User: The target is a ribbon-helix-helix (RHH) domain-containing protein from Pseudomonas, and the binder is an 86-residue minibinder.

Target sequence: MDKKSARLTILIDAPTKEKLEALSATVDLTVSQILRKLIKNHLNTLETPRDMPIKETLQGPLHTIN

Starting design: SPPRIQIRAVPETDDPEAQAQAYIDLLRETAEEEGLSPRERRRLNRDLRRFARRARGLSARALFRAFERIISRFFPDYYVFVLDLD

In silico complex, binder last:
Amino acid sequence: MDKKSARLTILIDAPTKEKLEALSATVDLTVSQILRKLIKNHLNTLETPRDMPIKETLQGPLHTIN
Amino acid sequence: SPPRIQIRAVPETDDPEAQAQAYIDLLRETAEEEGLSPRERRRLNRDLRRFARRARGLSARALFRAFERIISRFFPDYYVFVLDLD
């Protein structure tokens, strides 16, 4: 099975969006760009890059995004 | 300590029934975390059954919009993003 679709639907709660908006202002990136970086970094830590979990909880410092 | 965030993601697939089931699973888990009342859960489950029945005839765009309407109705404080990782 090829990894043809890289399109994701993302659901976040209000506290998470607020934190991402604050980070957005600090690092001069949009919330979408930050989400893209977070998700790509998480996928790079998975044992098999093709295994995109249906449900994923990302926890960690927001200030690690460049 | 670092701030905690919570992000849930569903990849888009070519199979509308599988896509609808992924949205349903996400919505049920969100309802569990938010502690919906029994009445609210019954209303949500009714909408989810209708969504599942209609999924086969829907485009990906229509599936997403139906999912978005359910989010707006039951979880108005949640935000939905669509990202292309390519």

How does the starting design sit?

Expert: All structures and binding outcomes here are computed, not measured. The binder's two strands pair with either side of the target strand around Ile10. Binder Ile7, Phe81, Leu83 and Leu85 meet a hydrophobic surface that includes target Leu8, Ile10, Ile12, Leu35 and Ile39. The binder's helices cover target Thr9 and Leu11, while its N-terminal stretch lies by target Thr16, Lys19 and Leu62.

User: What does the mutant I5G+R8Q+I71V do?

Expert: It is predicted to diminish binding, so the starting design stays. Binder Ile5 rests on target Thr16, Lys19 and Leu62; glycine gives up that packing, and the pose shifts. Binder Gln8 and Val71 keep their predecessors' contacts with target Leu11, making the glycine the likeliest cause.

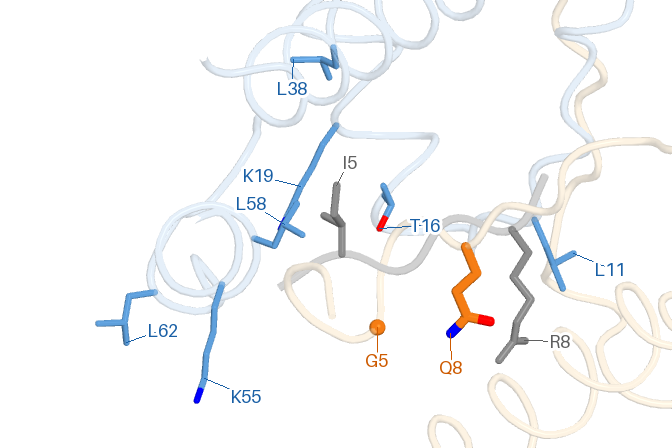
R8Q and I5G near target Leu11, Thr16, Lys19 and Leu62, with old side chains gray, new ones orange and target residues blue. In every panel, a dashed line is a polar contact in that particular model; only those that persist from model to model count as bonds in the text.

User: And R8H+F81L?

Expert: This pair is predicted to boost binding and becomes the best design so far. Binder His8 keeps the backbone bond to target Leu11 and adds packing on target Lys55, perhaps easier without arginine's positive charge. Binder Leu81 trades the ring's contacts with target Ile12 and Val31 for Ile10, retaining Leu35. Binder Ile5 also forms a backbone bond with target Leu58. Neither swap can be credited alone.

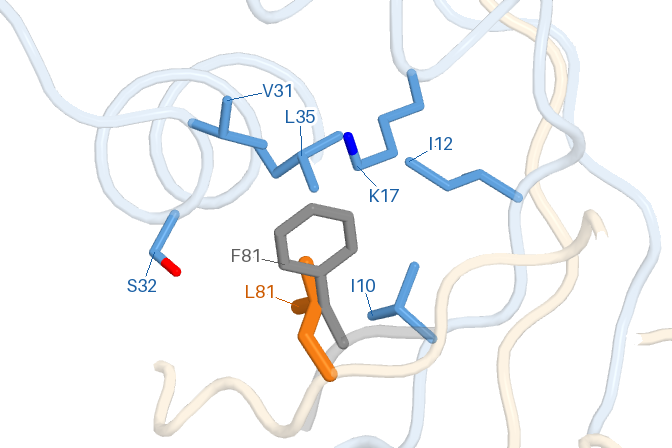
F81L beside target Ile10, Ile12, Val31 and Leu35.

User: With those carried forward, what about I5A+Y79S+L81F?

Expert: The mutant is predicted to diminish binding and is set aside. At binder position 5, alanine loses isoleucine's packing on target Lys19 and Leu20 and its backbone bond to Leu58. Binder Ser79 hydrogen-bonds to target Lys17 but loses tyrosine's packing on Ile12, while Phe81 recovers its original contacts. The smaller side chains probably leave too much hydrophobic surface uncovered.

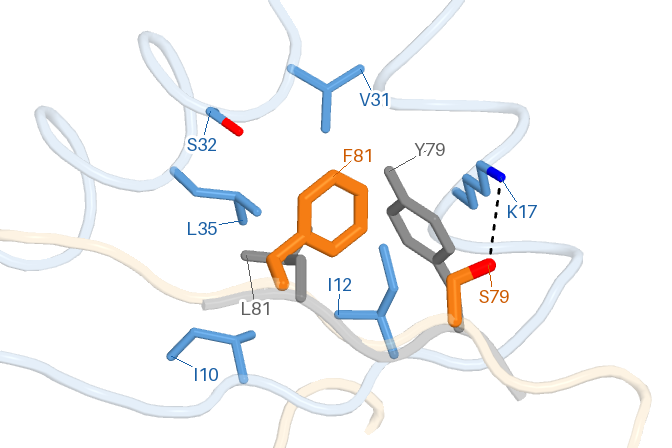
L81F and Y79S with target Ile12, Lys17, Val31 and Leu35.

User: How does L81F+L83V fare?

Expert: Predicted binding is essentially unchanged, so the best design so far stands. Binder Val83 keeps its backbone bond and its packing on target Ile10, but falls short of Ser32, Leu35 and Arg36, which leucine reaches. Binder Phe81 spreads over target Ile12, Lys17, Val31 and Leu35, possibly compensating.

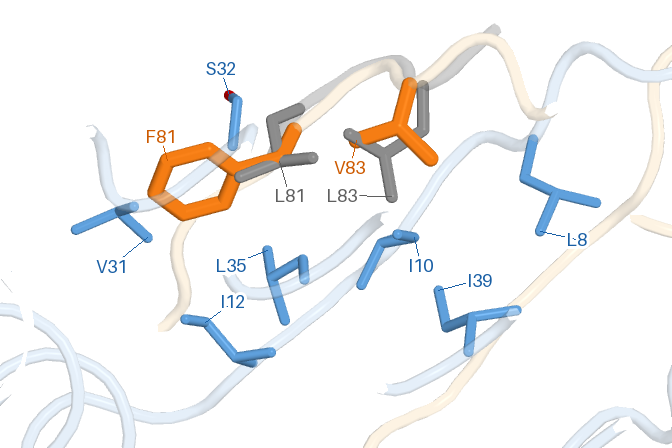
L83V and L81F against target Ile10, Ser32 and Leu35.

User: What happens with R61W+V80I?

Expert: It is predicted to diminish binding sharply, with no reliable pose, and is dropped. Binder Arg61 has no stable target contact beforehand, and Val80 only grazes target Thr9, Ile10 and Leu11. The contacts don't explain this result; the added bulk might disturb the binder's own fold.

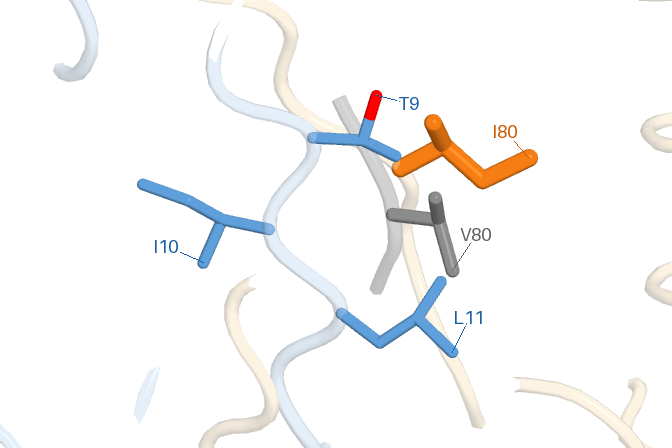
V80I near target Thr9, Ile10 and Leu11.

User: And I5V+F64Y+L81F?

Expert: Together they are predicted to diminish binding greatly, so none is kept. Binder Val5 leaves target Lys19 and Leu20 for Thr16 and Leu62, losing the backbone bond to Leu58. Binder Tyr64 packs on target Thr9 as phenylalanine does, and Phe81 again covers target Ile12 and Val31. Looser strand pairing or a poorly accommodated tyrosine hydroxyl could be responsible.

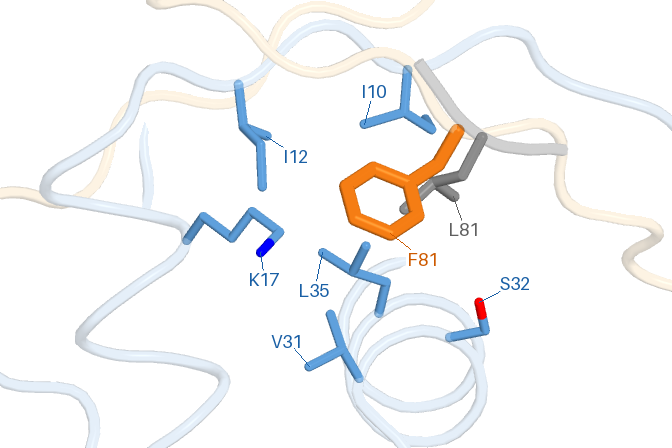
L81F among target Ile12, Lys17, Val31 and Leu35.

User: What about R4K+T30R+L83A?

Expert: This mutant is predicted to diminish binding severely and is discarded, with no trustworthy pose. Beforehand, binder Arg4 touches target Gln59, Thr30 brushes target Leu11, and Leu83 fits against target Ile10, Ser32, Leu35 and Arg36. Alanine would leave a gap there, while Arg30 brings charge near a hydrophobic residue. Either could hurt.

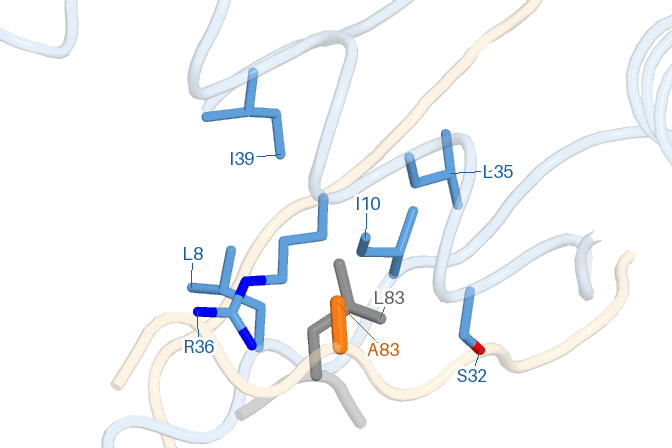
L83A with target Ile10, Ser32, Leu35 and Arg36.

User: How about A9G+D14N?

Expert: Here too the swaps are predicted to diminish binding greatly, and the pose becomes uncertain, so both are dropped. Binder Ala9 makes a backbone bond with target Ile54, which flexible glycine may support less well. Asparagine also removes the charge behind binder Asp14's salt bridge with target Lys4.

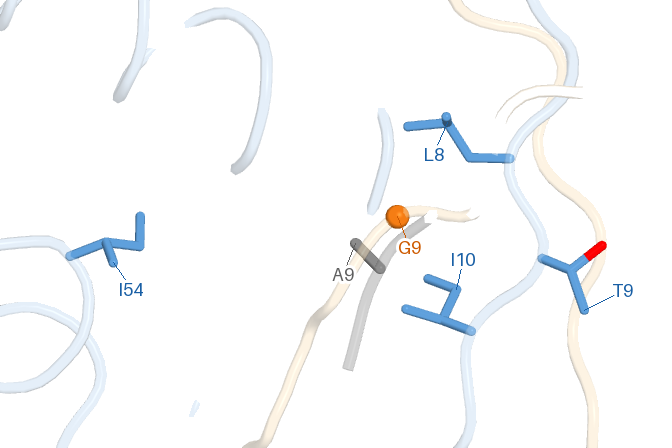
A9G beside target Leu8, Thr9, Ile10 and Ile54.

User: What does P2L+I5E+I7N do?

Expert: It is predicted to diminish binding heavily, yields no dependable pose and is not kept. Binder Pro2 normally lies on target Gln59 and Gly60, Ile5 on Lys19 and Leu20, and Ile7 among Ile10, Ile12, Ile39 and Leu58. Polar replacements for both isoleucines probably suit this largely hydrophobic surface poorly.

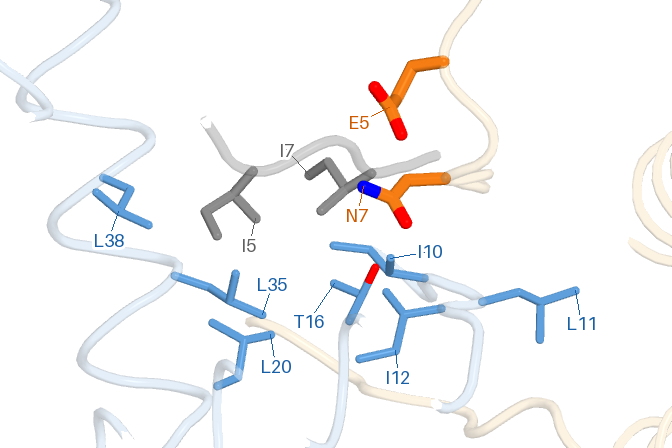
I7N and I5E near target Ile10, Ile12, Thr16 and Leu20.

User: And I5P+L81F+D86N?

Expert: The combination is predicted to diminish binding a great deal and is set aside. Proline has no backbone NH to donate, and binder Pro5 loses isoleucine's bond to target Leu58 along with its packing on Lys19 and Leu20. Binder Phe81's broader reach and Asn86's new backbone bond to target Arg36 apparently cannot compensate.

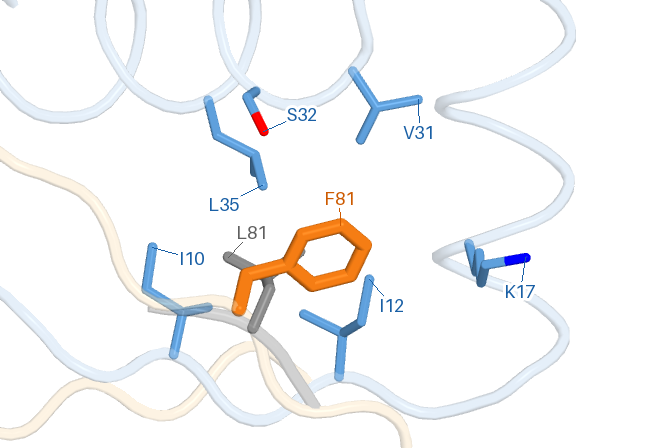
L81F facing target Ile10, Ile12, Val31 and Leu35.

User: What about I5P+T13V+L81F?

Expert: That is also predicted to diminish binding steeply, so nothing carries forward. Binder position 13 has no lasting target contact either way, and Phe81 sits as before. Binder Pro5 again comes loose, while Ile7 loses target Ile10, Ile39 and its backbone bond to Glu56. This suggests that proline disrupts the strand beyond its own position.

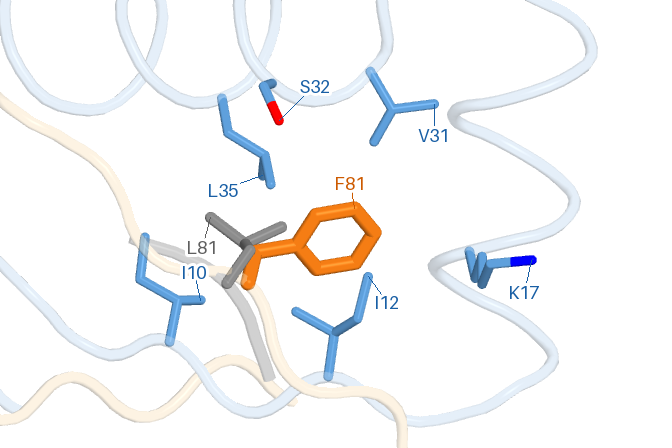
L81F next to target Ile12, Lys17, Val31 and Leu35.

User: How does A9I+Y78H+L81F do?

Expert: It is predicted to boost binding greatly and becomes the best design so far. Where binder Ala9 offers just a backbone bond to target Ile54, Ile9 packs on target Leu8, Ile10, Ile39 and Glu56 and bonds to Glu56's backbone. The pairing shifts along the target, with binder Pro3 now bonding to target Leu62. Binder His78 keeps tyrosine's contacts with target Leu11, Ile12 and Asp13, and Phe81 adds target Ile12 and Val31 to leucine's partners. Ile9 filling a hydrophobic space is a plausible explanation, though no mutant isolates it.

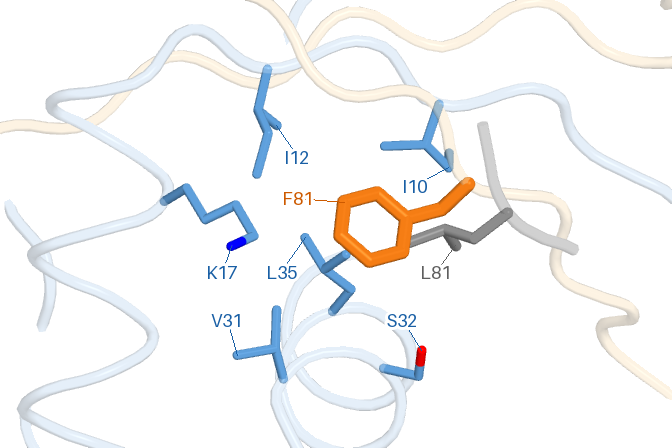
L81F with target Ile10, Ile12, Val31 and Leu35.

User: From that design, what does P2E+A22L+L26F do?

Expert: It is predicted to diminish binding sharply and is dropped, lacking a reliable pose. Beforehand, binder Pro2 rests on target Pro61, Ala22 on Ile54, and Leu26 on Leu11 and Lys55. Larger helix side chains may crowd this surface, although the new charge at position 2 could contribute.

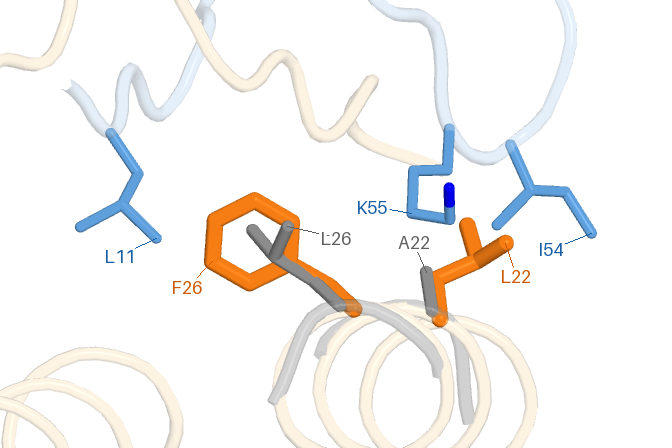
L26F and A22L, laid onto the earlier design's pose, with target Leu11, Ile54 and Lys55.

User: And Q6E+I9Y?

Expert: The pair is predicted to diminish binding strongly, so neither stays. Binder Glu6 loses glutamine's hydrogen bonds to target Thr16 and Gln59. Binder Tyr9 still touches target Leu8 and Ile10 but loses Ile39, and its backbone bond slips from target Glu56 back to Ile54. The ring may be too large for the space isoleucine occupies.

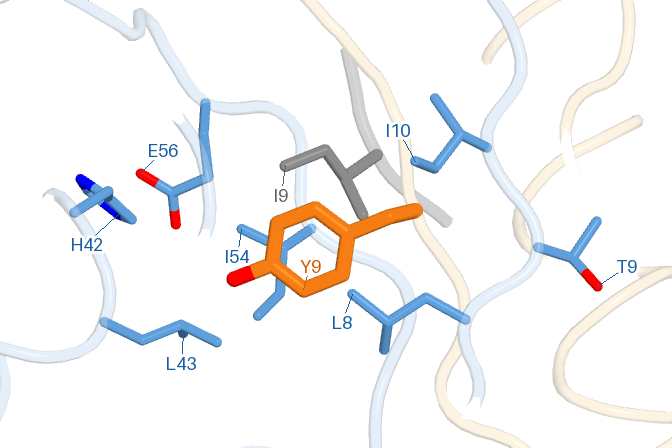
I9Y among target Leu8, Ile10, Ile54 and Glu56.

User: What about Q6L+P11W?

Expert: It is predicted to leave binding about the same and is not adopted. Binder Leu6 keeps the backbone bond to target Thr16 but cannot make glutamine's hydrogen bond to Gln59. Binder Trp11 retains proline's contacts with target Leu8, Met52 and Ile54, adding Ile39, Leu43 and a backbone bond to Ile54. Gains and losses may cancel.

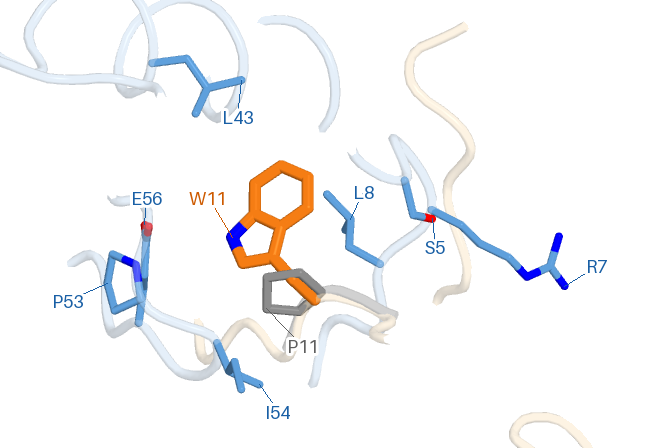
P11W near target Leu8, Leu43 and Ile54.

User: And P2A+R4Q?

Expert: Predicted binding hardly moves, and the best design so far stays. Binder Ala2 touches target Pro61 as proline does. Binder Gln4 preserves arginine's backbone bond to target Lys19 and its packing on Gly60 and Pro61, suggesting that positive charge is dispensable there.

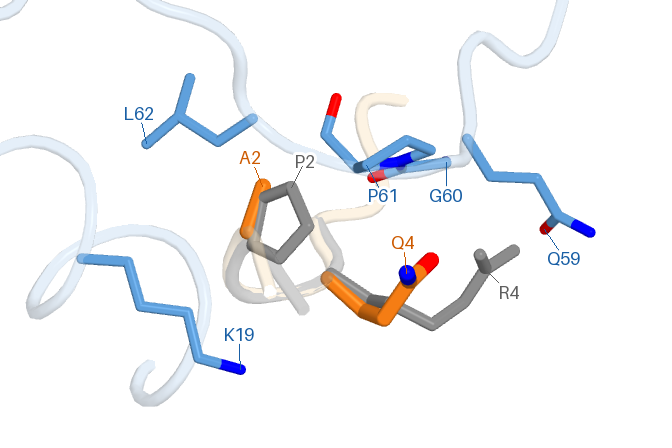
R4Q and P2A beside target Lys19, Gly60 and Pro61.

User: How does A22L+E29A+H78F fare?

Expert: It is predicted to diminish binding drastically, with no credible pose, and is discarded. Alanine removes binder Glu29's salt bridge to target Lys55, and phenylalanine replaces the polar His78 beside target Asp13. Binder Leu22 may again crowd target Ile54: both mutants carrying it lose their pose, though it never appears alone.

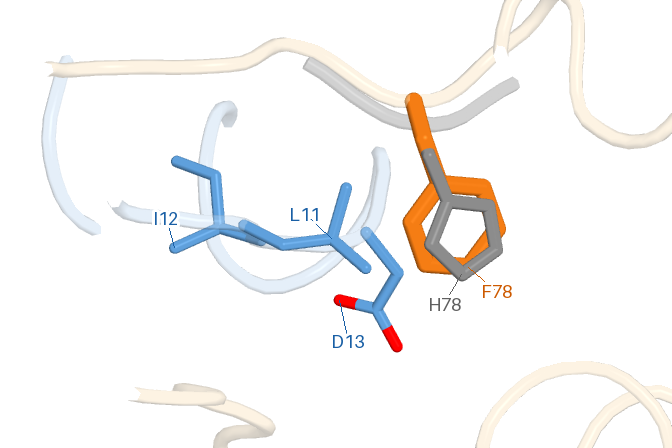
H78F, laid onto the earlier design's pose, with target Leu11, Ile12 and Asp13.

User: What about L83F+L85Y?

Expert: These swaps are predicted to diminish binding greatly and are not kept; the pose is unresolved. Binder Leu83 fits against target Ile10, Ser32 and Leu35, and Leu85 against Leu8 and Lys40. Aromatic rings at both positions may overfill the space and disturb the strand pairing.

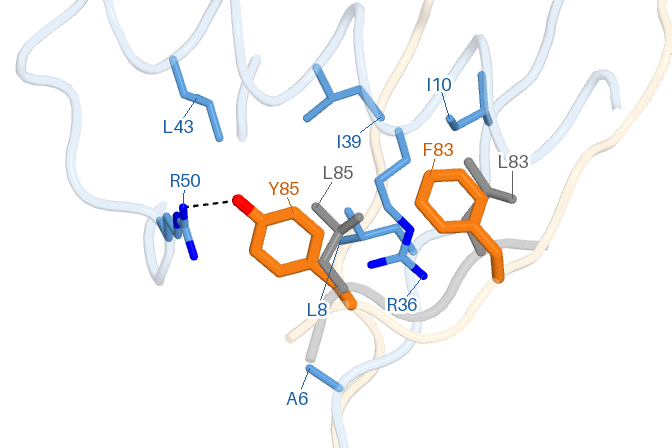
L83F and L85Y near target Leu8, Ile10, Arg36 and Ile39.

User: Which design is best overall?

Expert: It is the one reached with A9I+Y78H+L81F, which is predicted to boost binding greatly over the start and has a confidently modelled interface. Since position 81 returns to phenylalanine, its net change is R8H+A9I+Y78H.

Final design: SPPRIQIHIVPETDDPEAQAQAYIDLLRETAEEEGLSPRERRRLNRDLRRFARRARGLSARALFRAFERIISRFFPDHYVFVLDLD

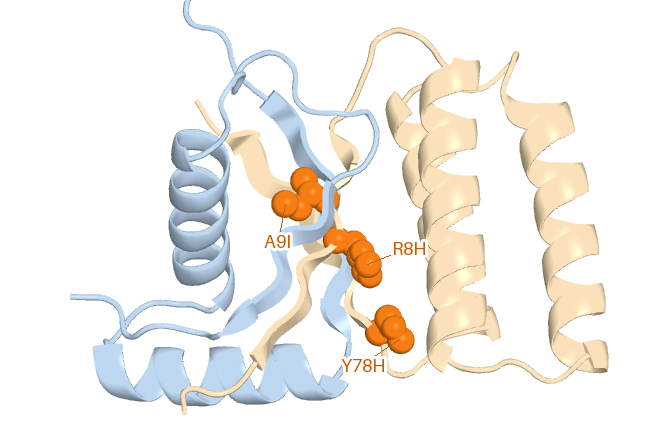
The whole final complex, with the target pale blue, the binder pale orange and the side chains that differ from the start as orange spheres.

User: What does this target want from a binder?

Expert: The predictions favor strands paired along both sides of the target strand around Ile10, with the binder's first strand also pairing along target Glu56 to Leu62. Hydrophobic side chains carry the interface: isoleucine at binder positions 5, 7 and 9, phenylalanine or leucine at 81, and leucine at 83 and 85. Valine at 83 is tolerated alongside Phe81.

Around that core, the favored design has binder His8 by target Thr57, His78 by target Asp13, and Glu29 bridging to target Lys55. Binder positions 2, 4 and 11 appear to allow some variety.

The predictions disfavor mutants with smaller residues or proline at binder position 5, polar residues at 5 and 7, glycine or tyrosine at 9, leucine at 22, alanine at 83, or rings at both 83 and 85. Every swap comes in combination, so these single-position preferences remain inferences.